# Editing an antibody against a LuxR-type domain

The target is an HTH luxR-type domain-containing protein from Bacteroidota.

Target sequence: MYTGRYWVHLNMHHIPFSAPSVIVFNQRELMILNMIAEGLTNKEIGEKVFSSKRTVDSIRISMLRKSKSRNTAALIACSFRLGILT

Starting Fv, with heavy (HC) and light (LC) chains each numbered sequentially: VH: QVQLVQSGAEVKKPGASVKVSCKASGYDLEYYTTGWFRQAPGQGLEWIGDILAFFGTINYNEIFKGKATMTADTSTNTAYMELSSLRSEDTAVYYCSRYNTDGIIDYWGQGTLVTVSS VL: DIQMTQRPDSLSASVGDRVTMSCKSSQSLYSWLNGKNDLTWYQQKPGQPPKLLIYWANTLESGVPDRFSGSGSGTDFTFTISSLQPEDIATYYCQNENSDPVTFGQGTKVEIK

All structures and binding effects here are model predictions, not experimental findings.

## Round 1: HC Y99->L and LC N98->S

HC Y99 rests against target R54, while LC N98 hydrogen-bonds to the backbone of target F50 and S52. Predicted binding for this variant is on par with the parent sequence, which stays. Leucine still meets R54. Serine loses both bonds, but neighboring LC S99 gains one to R54, perhaps compensating.

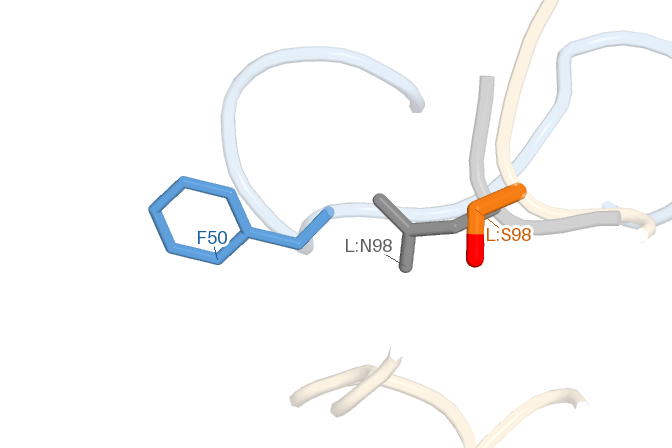
LC N98->S near target F50, with the old side chain gray, the new one orange and the target blue. The close-ups each come from a single predicted structure, whose polar contacts are dashed; only those that persist from model to model count as bonds in the text.

## Round 2: HC F54->I and HC T57->N

Consider these edits where HC F54 covers target I61 and L64, and HC T57 grazes target D57. Predicted affinity is neither raised nor lowered, so neither is kept. Isoleucine reaches only I61, while asparagine hydrogen-bonds to D57, possibly an even trade.

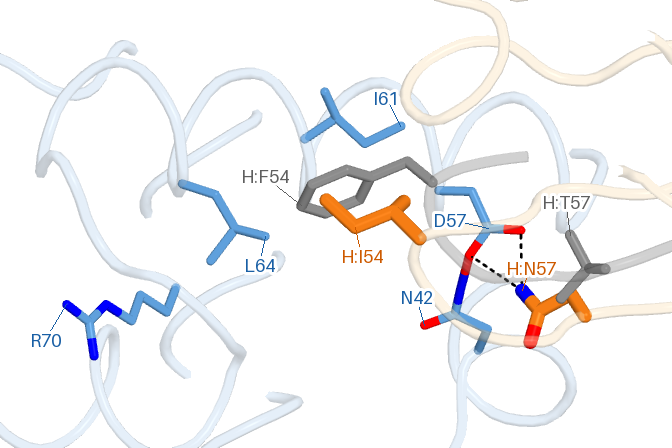
HC F54->I and HC T57->N with target D57, I61 and L64.

## Round 3: HC Y99->F and HC G103->S

HC Y99 leans on target R54, and HC G103 only brushes target T55 and S58. The edits probably improve binding, and both join the parent sequence. Phenylalanine keeps the R54 contact without a hydroxyl. Serine hydrogen-bonds to T55 and the backbone there, plausibly filling a small polar gap, though neither edit is tested alone.

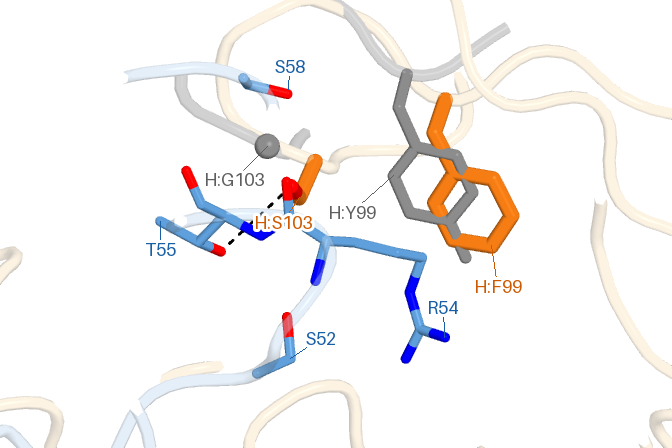
HC G103->S and HC Y99->F with target R54 and T55.

## Round 4: HC D50->E and HC F54->S

HC D50 forms a salt bridge with target R54, and HC F54 lies across target I61 and L64. The predicted result is a large loss of binding, and the parent sequence stands. Glutamate keeps the bridge, but serine hardly reaches I61. Uncovering that hydrophobic patch is the likelier cost.

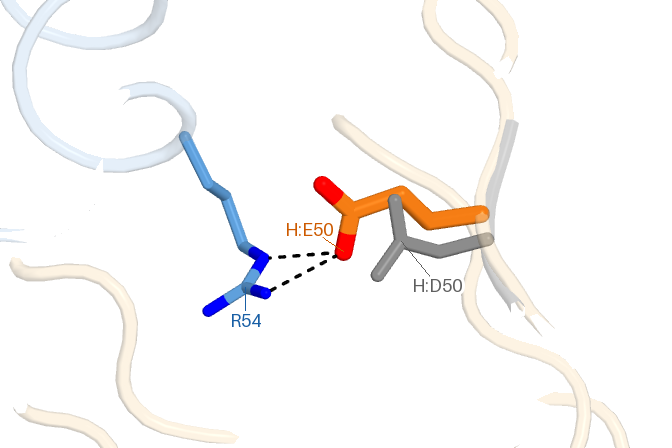
HC D50->E beside target R54.

## Round 5: LC S31->A and LC N34->L

LC S31 hydrogen-bonds to target S51, and LC N34 to target R28. With both replaced, modelled affinity is lowered, and the edits are dropped. Both bonds vanish. Leucine touches R28, but presumably makes a poor partner for its charged tip.

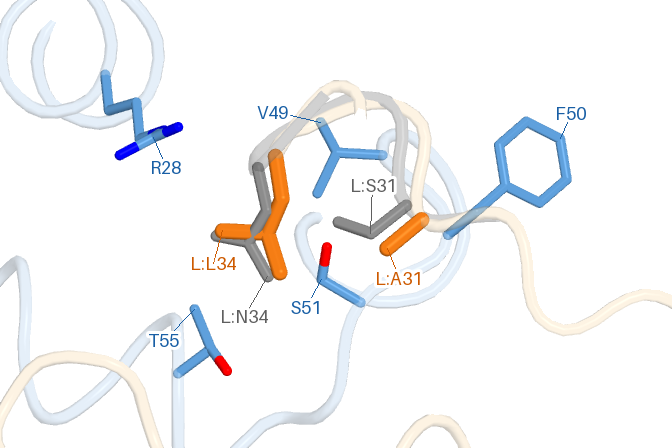
LC N34->L and LC S31->A with target R28 and S51.

## Round 6: LC W32->L and LC N98->Q

LC W32 sits against target V49 and F50, bonding backbone to backbone with V49. LC N98 bonds to the backbone of target F50 and S52. These edits probably improve binding, and both carry forward. Leucine preserves tryptophan's contacts with less bulk, while the longer glutamine keeps its bonds and also leans on F50. The pair may fit this loop more snugly.

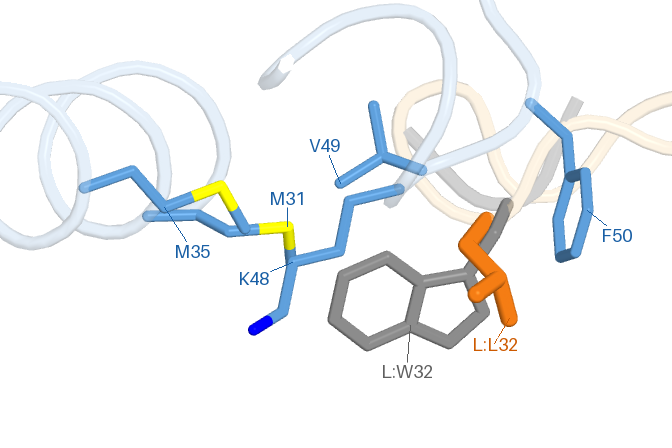
LC W32->L with target V49 and F50.

## Round 7: HC T101->P and LC Y30->F

HC T101 skims target R28 and S58, and LC Y30 skims target F50. The variant's computed binding matches the parent sequence, which is retained. Both replacements stay at the fringe, where side-chain identity may matter little.

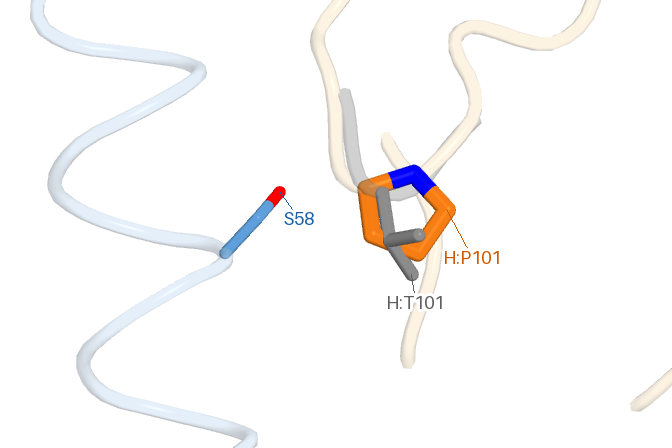
HC T101->P near target S58.

## Round 8: HC Y31->Q and LC S31->G

Consider these edits where HC Y31 spans target I61 and R65, and LC S31 bonds to the backbone of target F50. Predicted affinity falls, so both are discarded. Glutamine hydrogen-bonds to R65 but gives up I61. Glycine loses serine's bond, and LC N34 lets go of target R28. The new polar contact apparently cannot repay these losses.

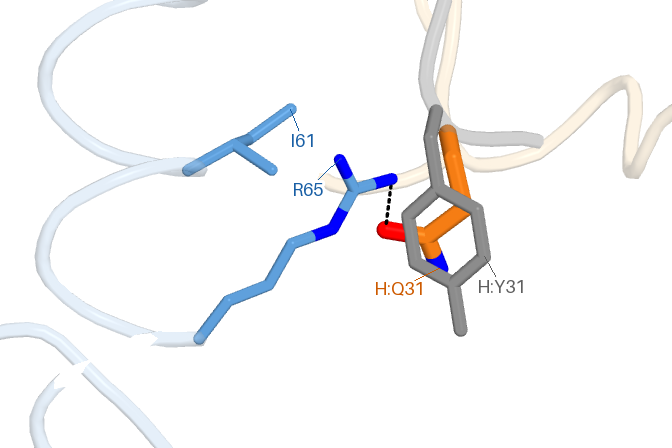
HC Y31->Q with target I61 and R65.

## Round 9: LC N34->D and LC P101->V

LC N34 hydrogen-bonds to target R28, while LC P101 has no lasting contact. The edits probably strengthen binding and enter the parent sequence. Aspartate upgrades the hydrogen bond to a salt bridge, an appealing explanation. However, valine now grazes target R54, and LC D100 trades its R54 salt bridge for contact with target K53, so either edit may contribute.

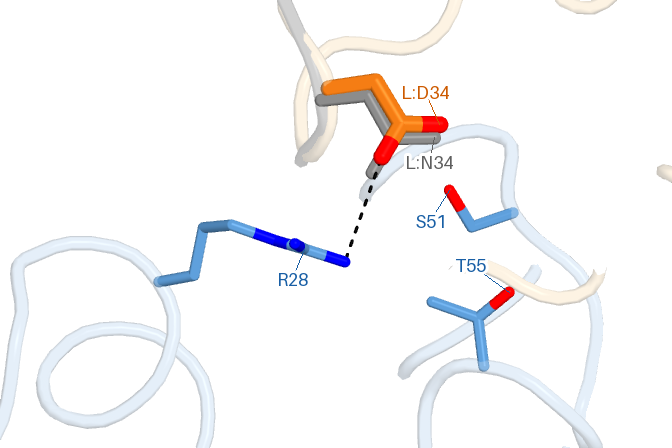
LC N34->D beside target R28.

## Round 10: HC Y31->W and HC D50->Y

HC Y31 contacts target I61 and R65, and HC D50 pairs with target R54. The predicted result is a loss relative to the parent sequence, which stays. Tryptophan keeps both contacts. Tyrosine touches R54 but cannot balance its charge, likely costing more than new hydrogen bonds to R54 return.

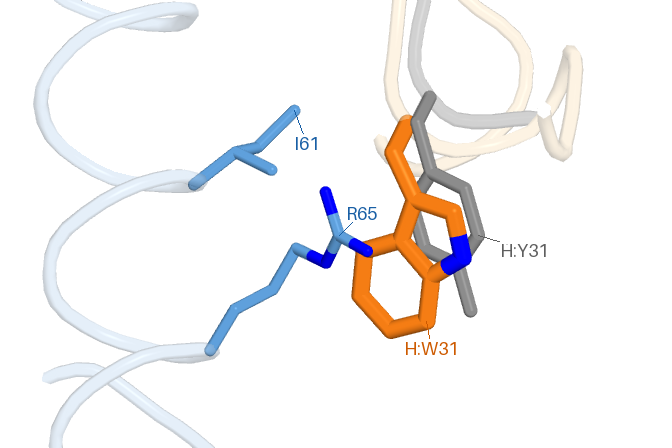
HC Y31->W with target I61 and R65.

## Round 11: HC Y31->M and HC S103->R

HC Y31 covers target I61 and R65, and HC S103 bonds to target T55. With these edits, expected affinity is sharply lowered, and neither is kept. Methionine loses R65. Arginine bonds to target S51 and T55, but its bulk and charge may be unwelcome so near target R28 and R54.

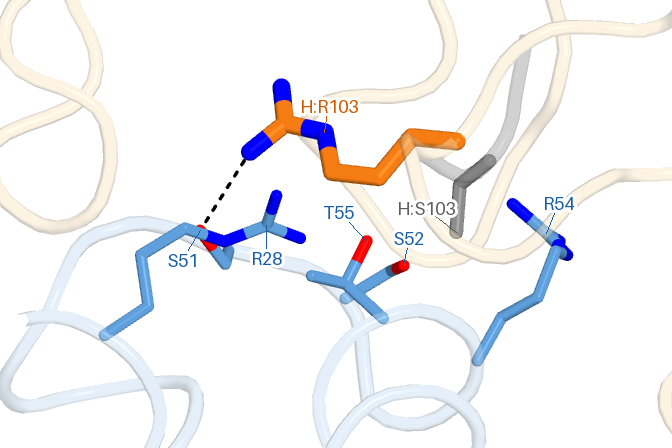
HC S103->R among target R28, S51, R54 and T55.

## Round 12: HC F55->Y and HC F99->W

HC F55 nestles among target D57, R60, I61 and L64, while HC F99 meets target R54. Enlarging both probably impairs binding, so the parent sequence holds. Tyrosine loses L64. Tryptophan still meets R54, but LC E97 loses its bond to target S52, suggesting that extra bulk disturbs the neighbors.

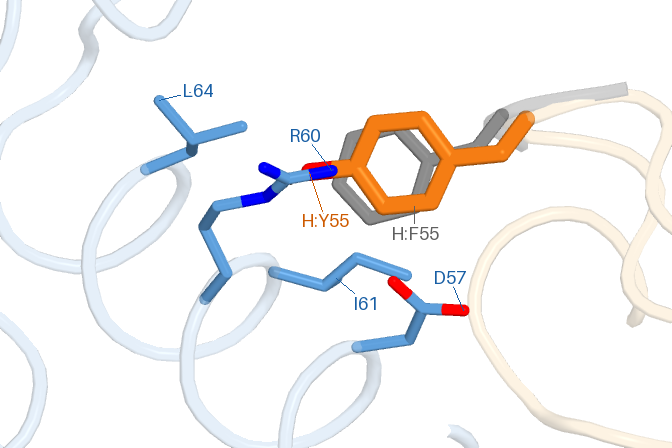
HC F55->Y with target D57, R60, I61 and L64.

## Round 13: HC Y31->L and HC F99->V

HC Y31 rests on target I61 and R65, and HC F99 on target R54. The model gives this variant weaker binding, and it is set aside. Leucine keeps both contacts, but valine seems too short to reach R54, which leucine at HC 99 managed in round 1.

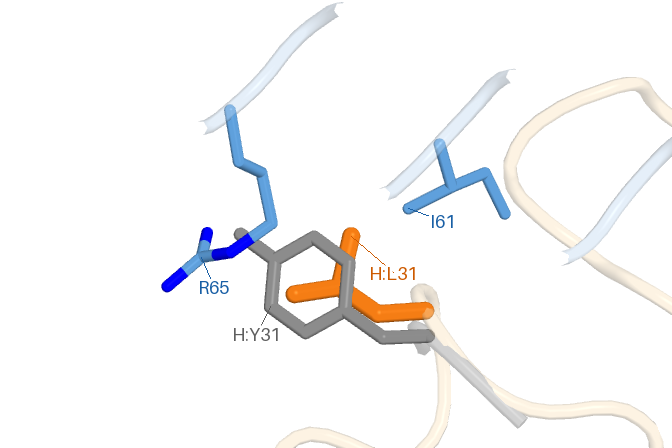
HC Y31->L with target I61 and R65.

## Round 14: LC L33->F and LC E97->T

LC L33 tucks among target R28, I32, V49, S51 and I59. LC E97 bonds to target S52 and forms a salt bridge with target R54. With both changed, predicted affinity drops, and the parent sequence remains. Threonine forfeits those interactions. Phenylalanine swaps S51 for target M31, and LC L32 loses hold of V49. Lost charge pairing and a crowded pocket could both matter.

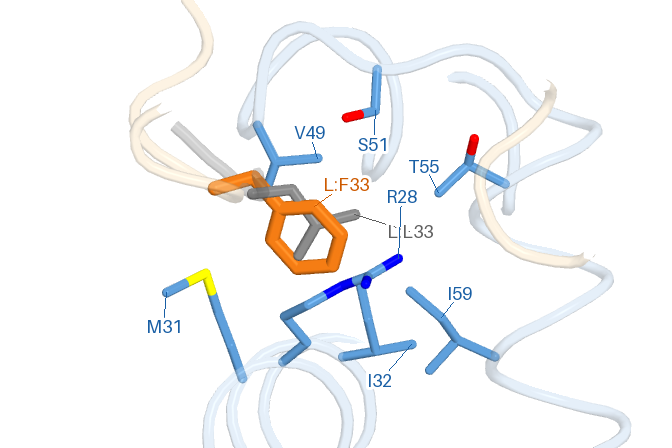
LC L33->F among target R28, M31, I32, V49 and I59.

## Round 15: HC L52->T and LC V101->I

HC L52 lies against target D57 and I61, and LC V101 brushes target R54. The edits probably weaken binding and are rejected. Threonine scarcely reaches I61, and isoleucine makes no lasting contact. Thinner hydrophobic cover on the helix is a plausible cause.

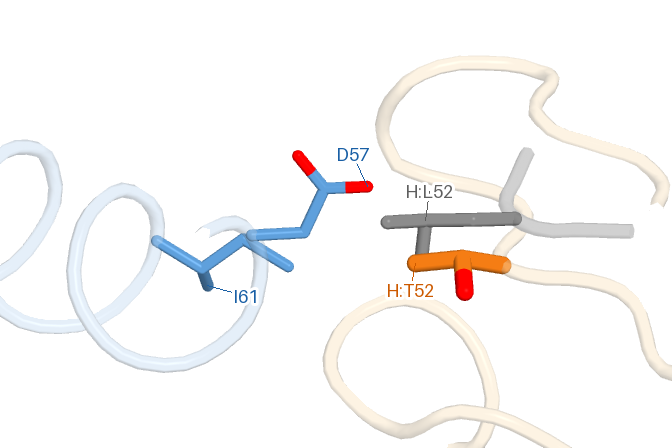
HC L52->T with target D57 and I61.

## Round 16: HC N100->G and LC S31->R

HC N100 grazes target S58, while LC S31 bonds to target S51 and the backbone of target V49. Computed binding is level with the parent sequence, which stays. Glycine remains peripheral. Arginine loses serine's bonds and brings positive charge near target R28, so the contacts do not readily explain the tie.

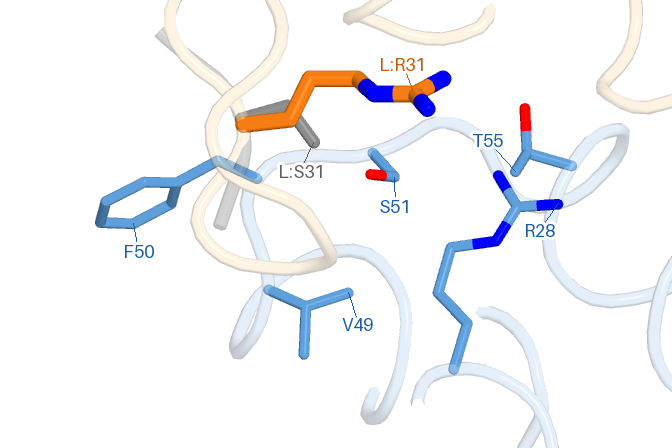
LC S31->R with target R28, V49 and S51.

## Round 17: HC Y31->R and HC F54->Y

Consider these edits where HC Y31 covers target I61 and R65, and HC F54 covers target I61 and L64. Predicted affinity is greatly lowered, and both are discarded. The new tyrosine keeps its predecessor's contacts. Arginine hardly touches I61 and may be repelled by R65, making it the likelier culprit.

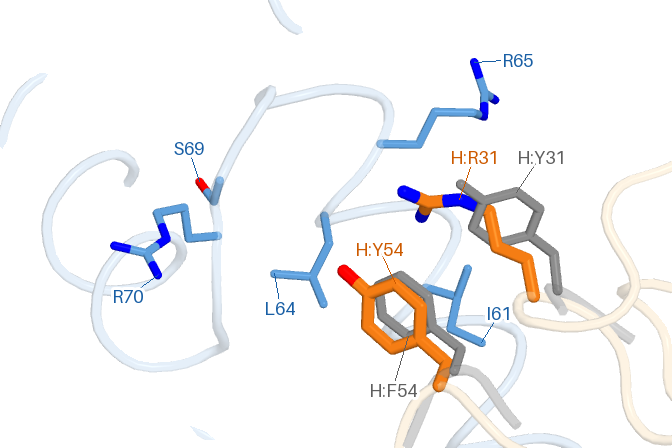
HC F54->Y and HC Y31->R with target I61, L64 and R65.

## What this target wants

The best design comes from round 9, with a confidently modelled interface and far better predicted binding than the start. It carries HC Y99->F and G103->S, plus LC W32->L, N34->D, N98->Q and P101->V.

Final sequence: VH: QVQLVQSGAEVKKPGASVKVSCKASGYDLEYYTTGWFRQAPGQGLEWIGDILAFFGTINYNEIFKGKATMTADTSTNTAYMELSSLRSEDTAVYYCSRFNTDSIIDYWGQGTLVTVSS VL: DIQMTQRPDSLSASVGDRVTMSCKSSQSLYSLLDGKNDLTWYQQKPGQPPKLLIYWANTLESGVPDRFSGSGSGTDFTFTISSLQPEDIATYYCQNEQSDVVTFGQGTKVEIK

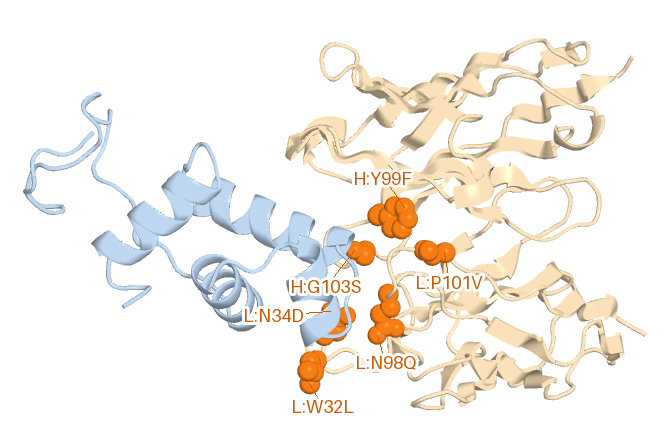
The final complex, with the target pale blue, the binder pale orange and changed side chains as orange spheres.

Because edits came in pairs, preferences at single positions are inferences. The predictions favor acids facing the target's arginines: HC D50 and LC E97 at R54, and HC D102 and LC D34 at R28. They also favor hydrophobic cover on the helix around target I61 and L64, supplied by HC Y31, L52, F54 and F55. Every variant replacing HC Y31 fares worse.

Elsewhere, they favor phenylalanine at HC 99 against target R54 and a small hydrogen-bonding side chain at HC 103 beside target T55. Around target V49 to S52, leucines at LC 32 and 33 provide packing, while LC Q98 and the more negotiable LC S31 provide hydrogen bonds.

The predictions argue against removing those acids, placing small polar residues over the hydrophobic patch, enlarging LC L33, HC F55 or HC F99, and putting arginine at HC 31 or HC 103.